# Nanobody substitutions against a DUF4189 protein

Target, a DUF4189 domain-containing protein from Alphaproteobacteria: MLRILQTAIVSMALLAGTAMAQSAPQYWVTYAHDTKTGAWGLGWGKTDRQATINDALSRCAKPGCKSGDVTLARCIAAAQGTQGGPWFAAGNDANTAQGHAMRFCRNGGAGSTCEVQAVRCGG

Starting nanobody binder: QLQLVESGGGLVQAGGSLRLSCTASGSYALMGWFRQGPGKEREFVAVIVASTGSTYYVDSVKGRFTISRDNAKNTLYLQMNSLKSEDTAVYYCAASRDPHFFFFKYWGKGTRVTVSS

The target site combines strands bearing Tyr31 and Trp87 through Ala90, loops bearing Asp69, Thr71, Gly85 and Pro86, and a helical face presenting His100, Arg103, Phe104 and Asn107. Numbering is sequential along each chain, with no antibody scheme.

All structures and binding effects here are computed predictions, not measurements. Each variant is made from and compared with the current lead, initially the starting nanobody.

## 1. F102W

Q: What does the binder substitution F102W do?

A: It is predicted to weaken binding. Binder Phe102 nestles against target Ala89, His100 and Phe104. Tryptophan adds a backbone hydrogen bond to target Ala90 but loses Phe104, and the binder shifts, suggesting that the larger ring fits poorly between strand and helix.

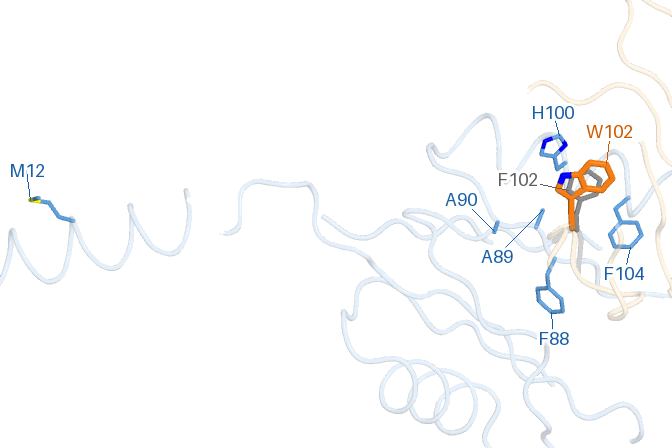
F102W near target Phe88, Ala89, His100 and Phe104, with the old side chain gray, the new one orange and target residues blue. Throughout, dashed lines are the polar contacts of just the one model drawn; the text follows the consensus of the predictions, so the two can differ.

## 2. P99I and K105R

Q: How do P99I and K105R fare together?

A: The calculation disfavors them. Binder position 99 still only grazes target Trp87 and Phe104, while Arg105 forms a salt bridge with target Asp69. The binder also moves; losing proline's rigidity may outweigh the new bridge, though neither substitution is tested alone.

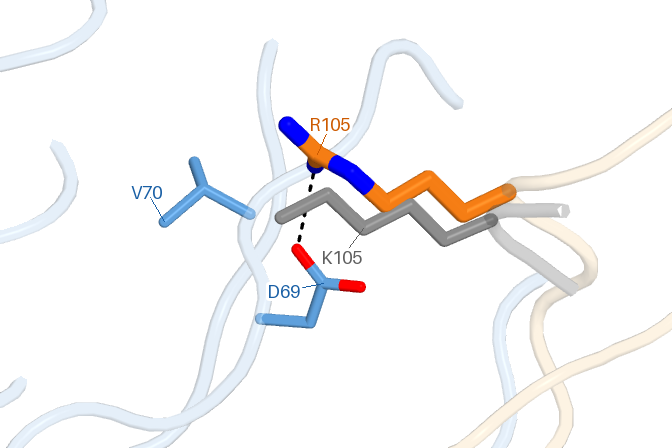
K105R beside target Asp69 and Val70.

## 3. S96G and H100Q

Q: What follows from S96G with H100Q?

A: Predicted binding is about the same, and the current lead stays. Binder Gly96 gives up a marginal contact with target Asp69. Binder Gln100 keeps histidine's hydrogen bonds to the target backbone at Pro86 and Phe88, and adds one to target His33 without evident net benefit.

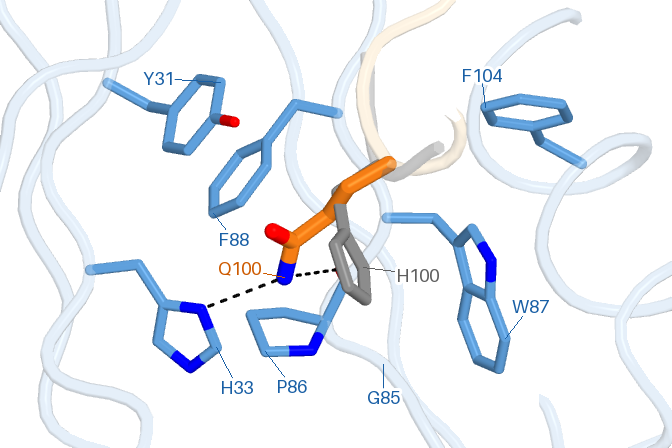
H100Q among target His33, Pro86 and Phe88.

## 4. L30I and P99F

Q: How does the model judge L30I plus P99F?

A: This variant is far less likely to bind, by the model. Binder residue 30 still rests on target Phe104, and residue 99 remains peripheral. The binder shifts, however, and its Tyr56 and Phe103 lose packing on target His100 and Asp69, respectively. Altered loop shape is a possible cause.

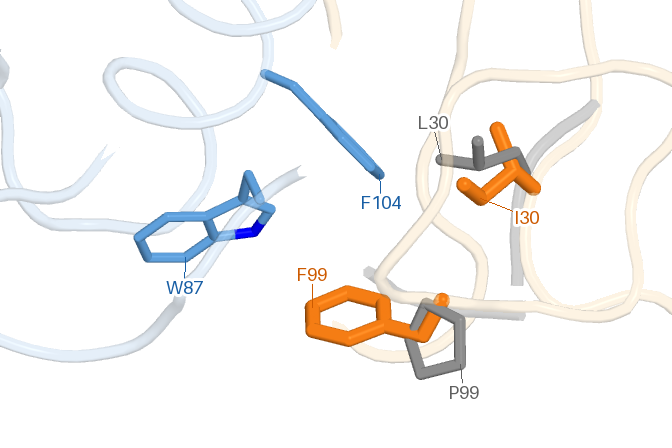
L30I and P99F near target Trp87 and Phe104.

## 5. K105H

Q: What is the effect of K105H?

A: Computed binding hardly changes, so the substitution is not kept. Histidine hydrogen-bonds to and lies against target Asp69, which lysine only brushes. Binder Phe103 meanwhile loses its contact with that aspartate, perhaps offsetting the gain.

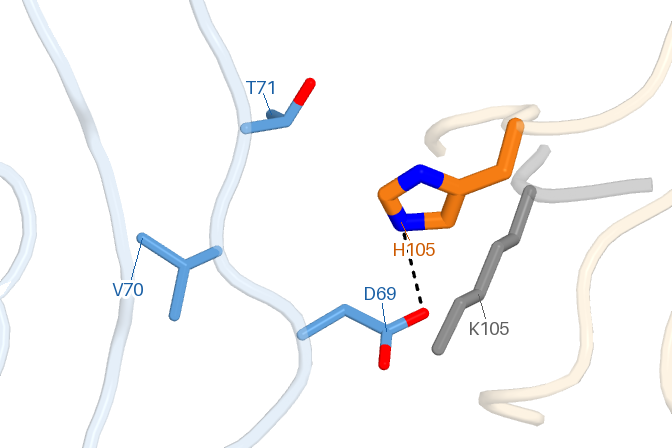
K105H beside target Asp69, Val70 and Thr71.

## 6. A50S and H100F

Q: Where does A50S with H100F stand?

A: The calculation puts it about level with the current lead, which remains. Binder position 50 makes no lasting contact either way. Binder Phe100 loses target Gly85 and Pro86 but keeps the backbone hydrogen bond with Phe88, suggesting that histidine's side chain is dispensable.

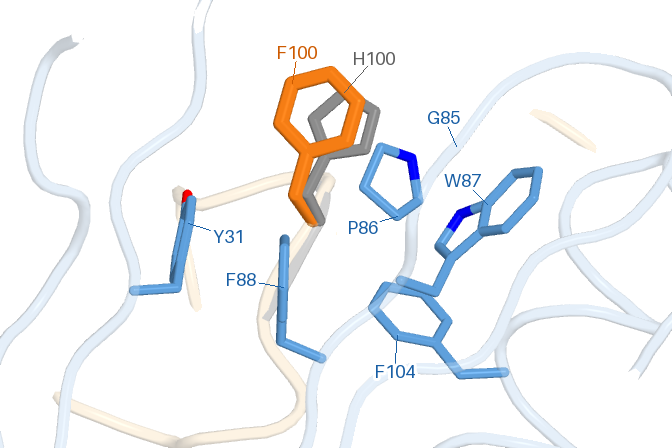
H100F near target Gly85, Pro86 and Phe88.

## 7. F103W

Q: What happens with F103W?

A: Predicted binding holds steady, and phenylalanine stays. Both rings lie against target Asp69 and Thr71. Tryptophan adds a hydrogen bond to that threonine, while binder Tyr56 loses contact with target His100. This loop surface appears to accept either aromatic.

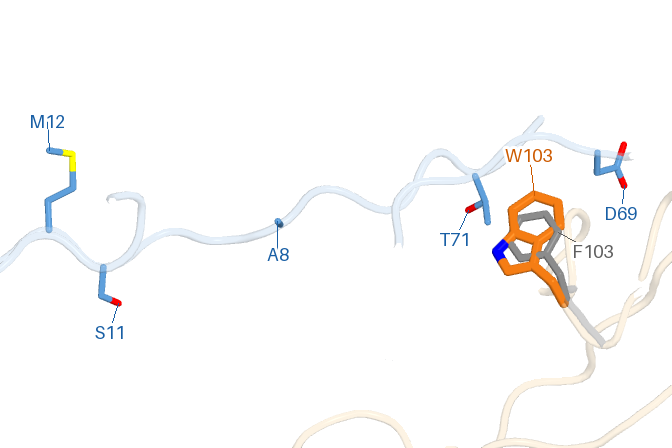
F103W beside target Asp69 and Thr71.

## 8. H100V

Q: How does H100V compare?

A: It is about as likely to bind, by the model, and is not adopted. As the binder shifts, valine trades histidine's contacts with target Gly85 and Pro86 for nonpolar packing on Tyr31 and Trp87. The backbone bond to target Phe88 again survives.

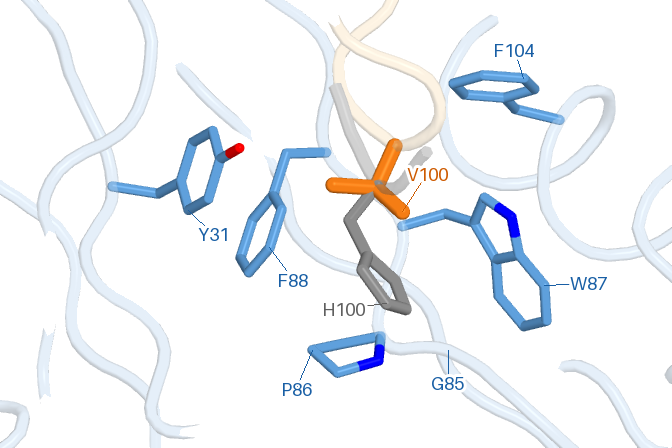
H100V among target Tyr31, Trp87 and Phe88.

## 9. D98H and H100M

Q: What comes of combining D98H and H100M?

A: The pair is predicted to diminish binding sharply. The model cannot place the binder reliably, so its new contacts are unknown. Binder Asp98 ordinarily hydrogen-bonds to target Tyr31 and the Asp69 backbone. Losing those bonds is a plausible cause, but methionine may contribute.

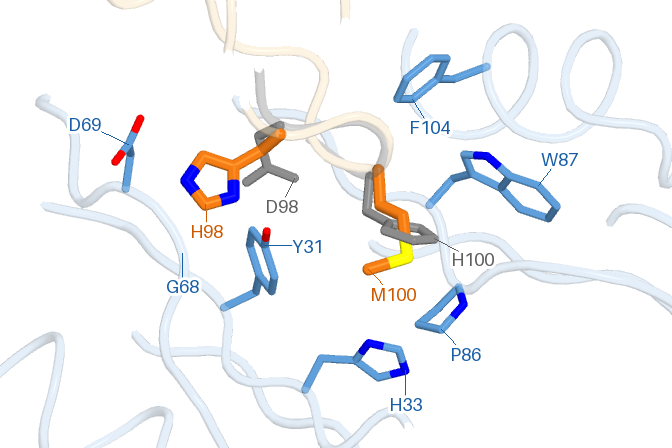
D98H and H100M with target Tyr31, Asp69 and Pro86.

## 10. T55A and H100G

Q: How do T55A and H100G affect the design?

A: They are predicted to weaken binding. Binder position 55 stays at the fringe of target Asn107. Binder Gly100 keeps the backbone bond to target Phe88 but loses Gly85 and Pro86. Since phenylalanine loses those too without penalty, glycine's flexibility or T55A may be responsible.

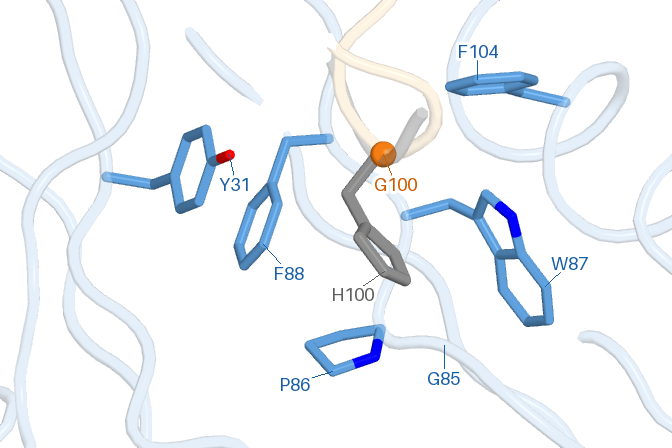
H100G near target Gly85, Pro86 and Phe88.

## 11. T55Y and F101Y

Q: What do T55Y and F101Y do together?

A: They are predicted to strengthen binding, and this variant becomes the current lead. Binder Tyr101 keeps much of phenylalanine's packing and hydrogen-bonds to target Thr71. Binder Tyr55 scarcely meets the target, but nearby Val49, Thr52 and Tyr56 gain contacts with target Phe104, Gly108 and Asn107, respectively. Either substitution could be responsible.

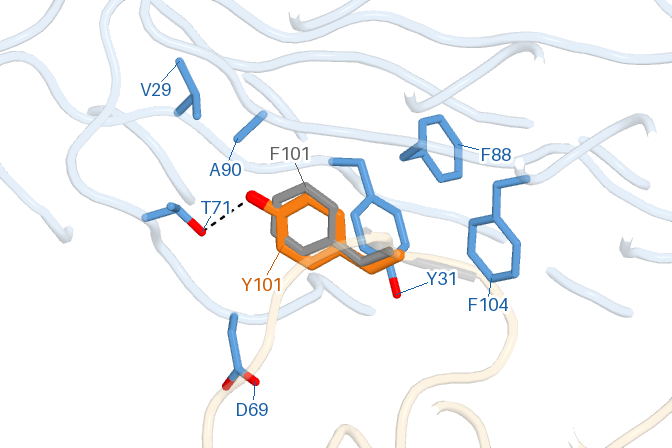
F101Y among target Tyr31, Asp69, Thr71 and Phe88.

## 12. V49I

Q: How does V49I fare?

A: The calculation favors it, and it is carried forward. Binder Val49 touches target Phe104, whereas isoleucine also reaches Asn107, and binder Ser54 gains a hydrogen bond to that asparagine's backbone. The extra carbon probably fills space against the helix.

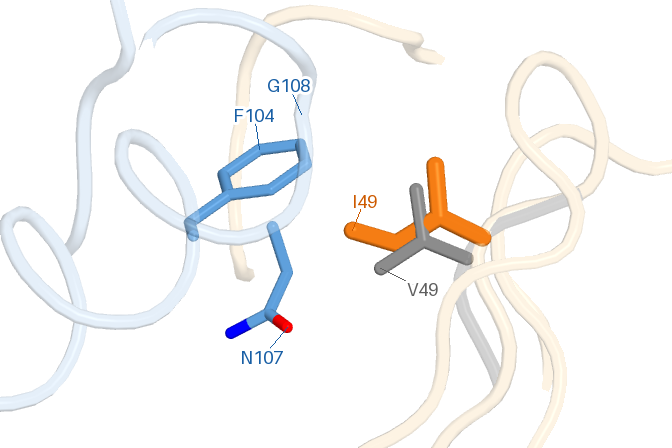
V49I beside target Phe104, Asn107 and Gly108.

## 13. Y101R

Q: What is the result of Y101R?

A: Binding becomes far less likely, by the model. Binder Tyr101 sits among target Tyr31, Asp69, Phe88, Ala89 and Ala90; with arginine, no dependable arrangement emerges. A flexible, charged side chain probably suits this largely nonpolar pocket poorly, despite the nearby aspartate.

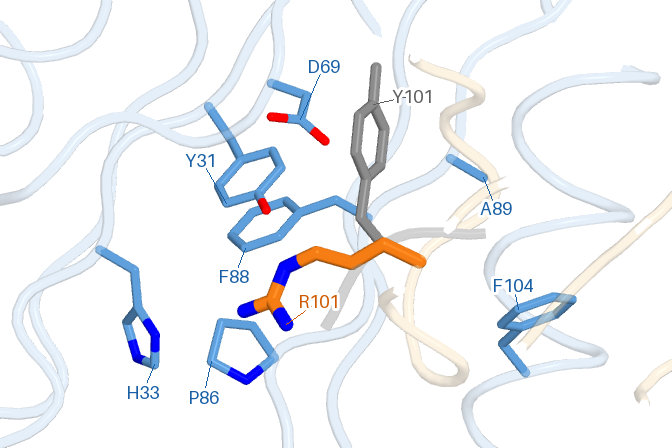
Y101R with target Tyr31, Asp69, Phe88 and Ala89.

## 14. S54G and Y101F

Q: Where does S54G plus Y101F leave the design?

A: The pair is predicted to boost binding and joins the current lead. Binder Phe101 gives up the hydrogen bond to target Thr71 but packs against it and Ile76. Binder Gly54 loses serine's hold on target Asn107, while binder Tyr56 and the Tyr57 backbone gain hydrogen bonds to target His100 and Arg103, respectively. Glycine may let this segment settle against the helix, though the two effects cannot be separated.

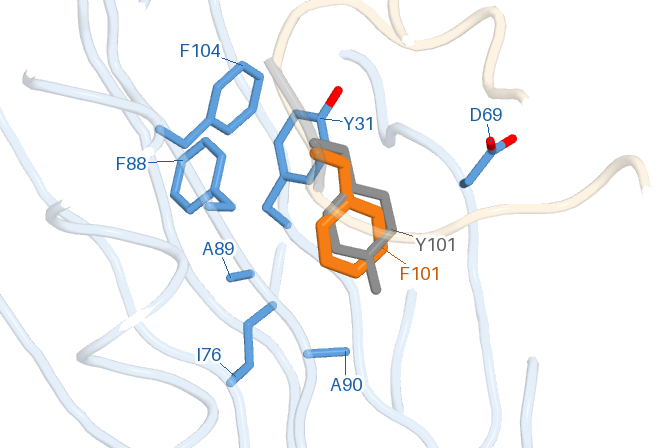
Y101F among target Tyr31, Ile76 and Phe88.

## 15. I49E and F102Y

Q: What does the model make of I49E with F102Y?

A: It predicts much weaker binding. Binder Glu49 loses nearly all of isoleucine's contact with target Phe104 and Asn107, and binder Phe44, Tyr56 and Tyr57 also lose helix contacts. Binder Tyr102 retains its packing but drops the backbone bond to target Ala90. Charge beside an aromatic surface, the added hydroxyl, or both may be costly.

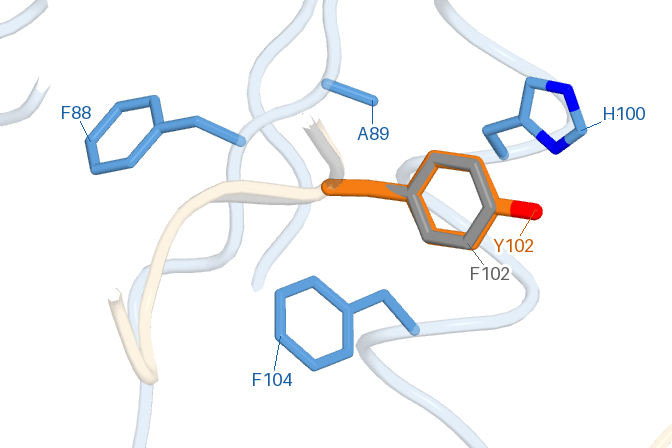
F102Y near target Phe88, Ala89, His100 and Phe104.

## 16. I49Q and D98T

Q: How do I49Q and D98T perform?

A: The calculation strongly disfavors them. Binder Gln49 still reaches target Phe104 and Asn107, but brings a polar amide to a hydrophobic contact. Binder Thr98 stays against target Tyr31 yet loses both of aspartate's hydrogen bonds. Either change could explain the decline.

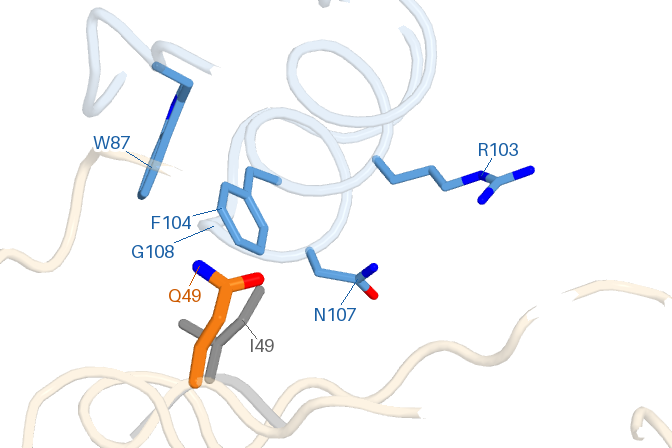
I49Q beside target Phe104 and Asn107.

## 17. L30W and Y55Q

Q: What follows from L30W with Y55Q?

A: The pair is predicted to diminish binding greatly. Binder Trp30 still meets target Phe104 and position 55 remains marginal, so their own contacts explain little. Elsewhere, binder Tyr56, Tyr57 and Phe102 each lose a contact, perhaps because bulky tryptophan crowds the interface.

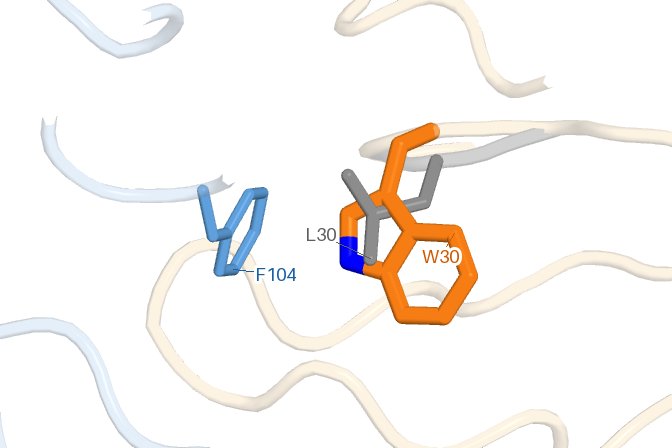
L30W beside target Phe104.

## What this target wants

The best design is variant 14, which carries V49I, S54G and T55Y, with Phe101 restored. It is far more likely to bind than the start, by the model, and its interface is predicted with confidence.

Final nanobody: QLQLVESGGGLVQAGGSLRLSCTASGSYALMGWFRQGPGKEREFVAVIIASTGGYYYVDSVKGRFTISRDNAKNTLYLQMNSLKSEDTAVYYCAASRDPHFFFFKYWGKGTRVTVSS

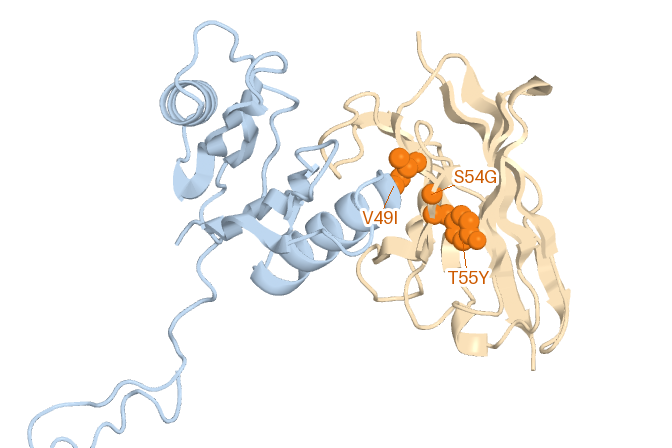
The final complex, with the target pale blue, the binder pale orange and side chains that differ from the start as orange spheres.

Along the target's strands and loops, the predictions favor an aromatic binder loop: Phe101 in the pocket around target Tyr31, Phe102 between strand and helix, and phenylalanine or tryptophan at 103. Binder Asp98 supplies hydrogen bonds. Binder position 100 bonds to target Phe88 through its backbone and accepts histidine, glutamine, phenylalanine or valine.

At the helix, they favor binder Leu30 and Ile49, medium-sized hydrophobic residues, against target Phe104, and the binder's aromatic Phe44 and Tyr56 against target His100. Binder Gly54 and Tyr55 may help indirectly, but neither is tested alone.

The predictions argue against arginine at binder position 101 and tryptophan at 102. Paired substitutions also caution, less conclusively, against polar residues at 49, glycine at 100, and replacing binder Leu30, Asp98 or Pro99. An added hydrogen bond or salt bridge does not by itself ensure stronger predicted binding.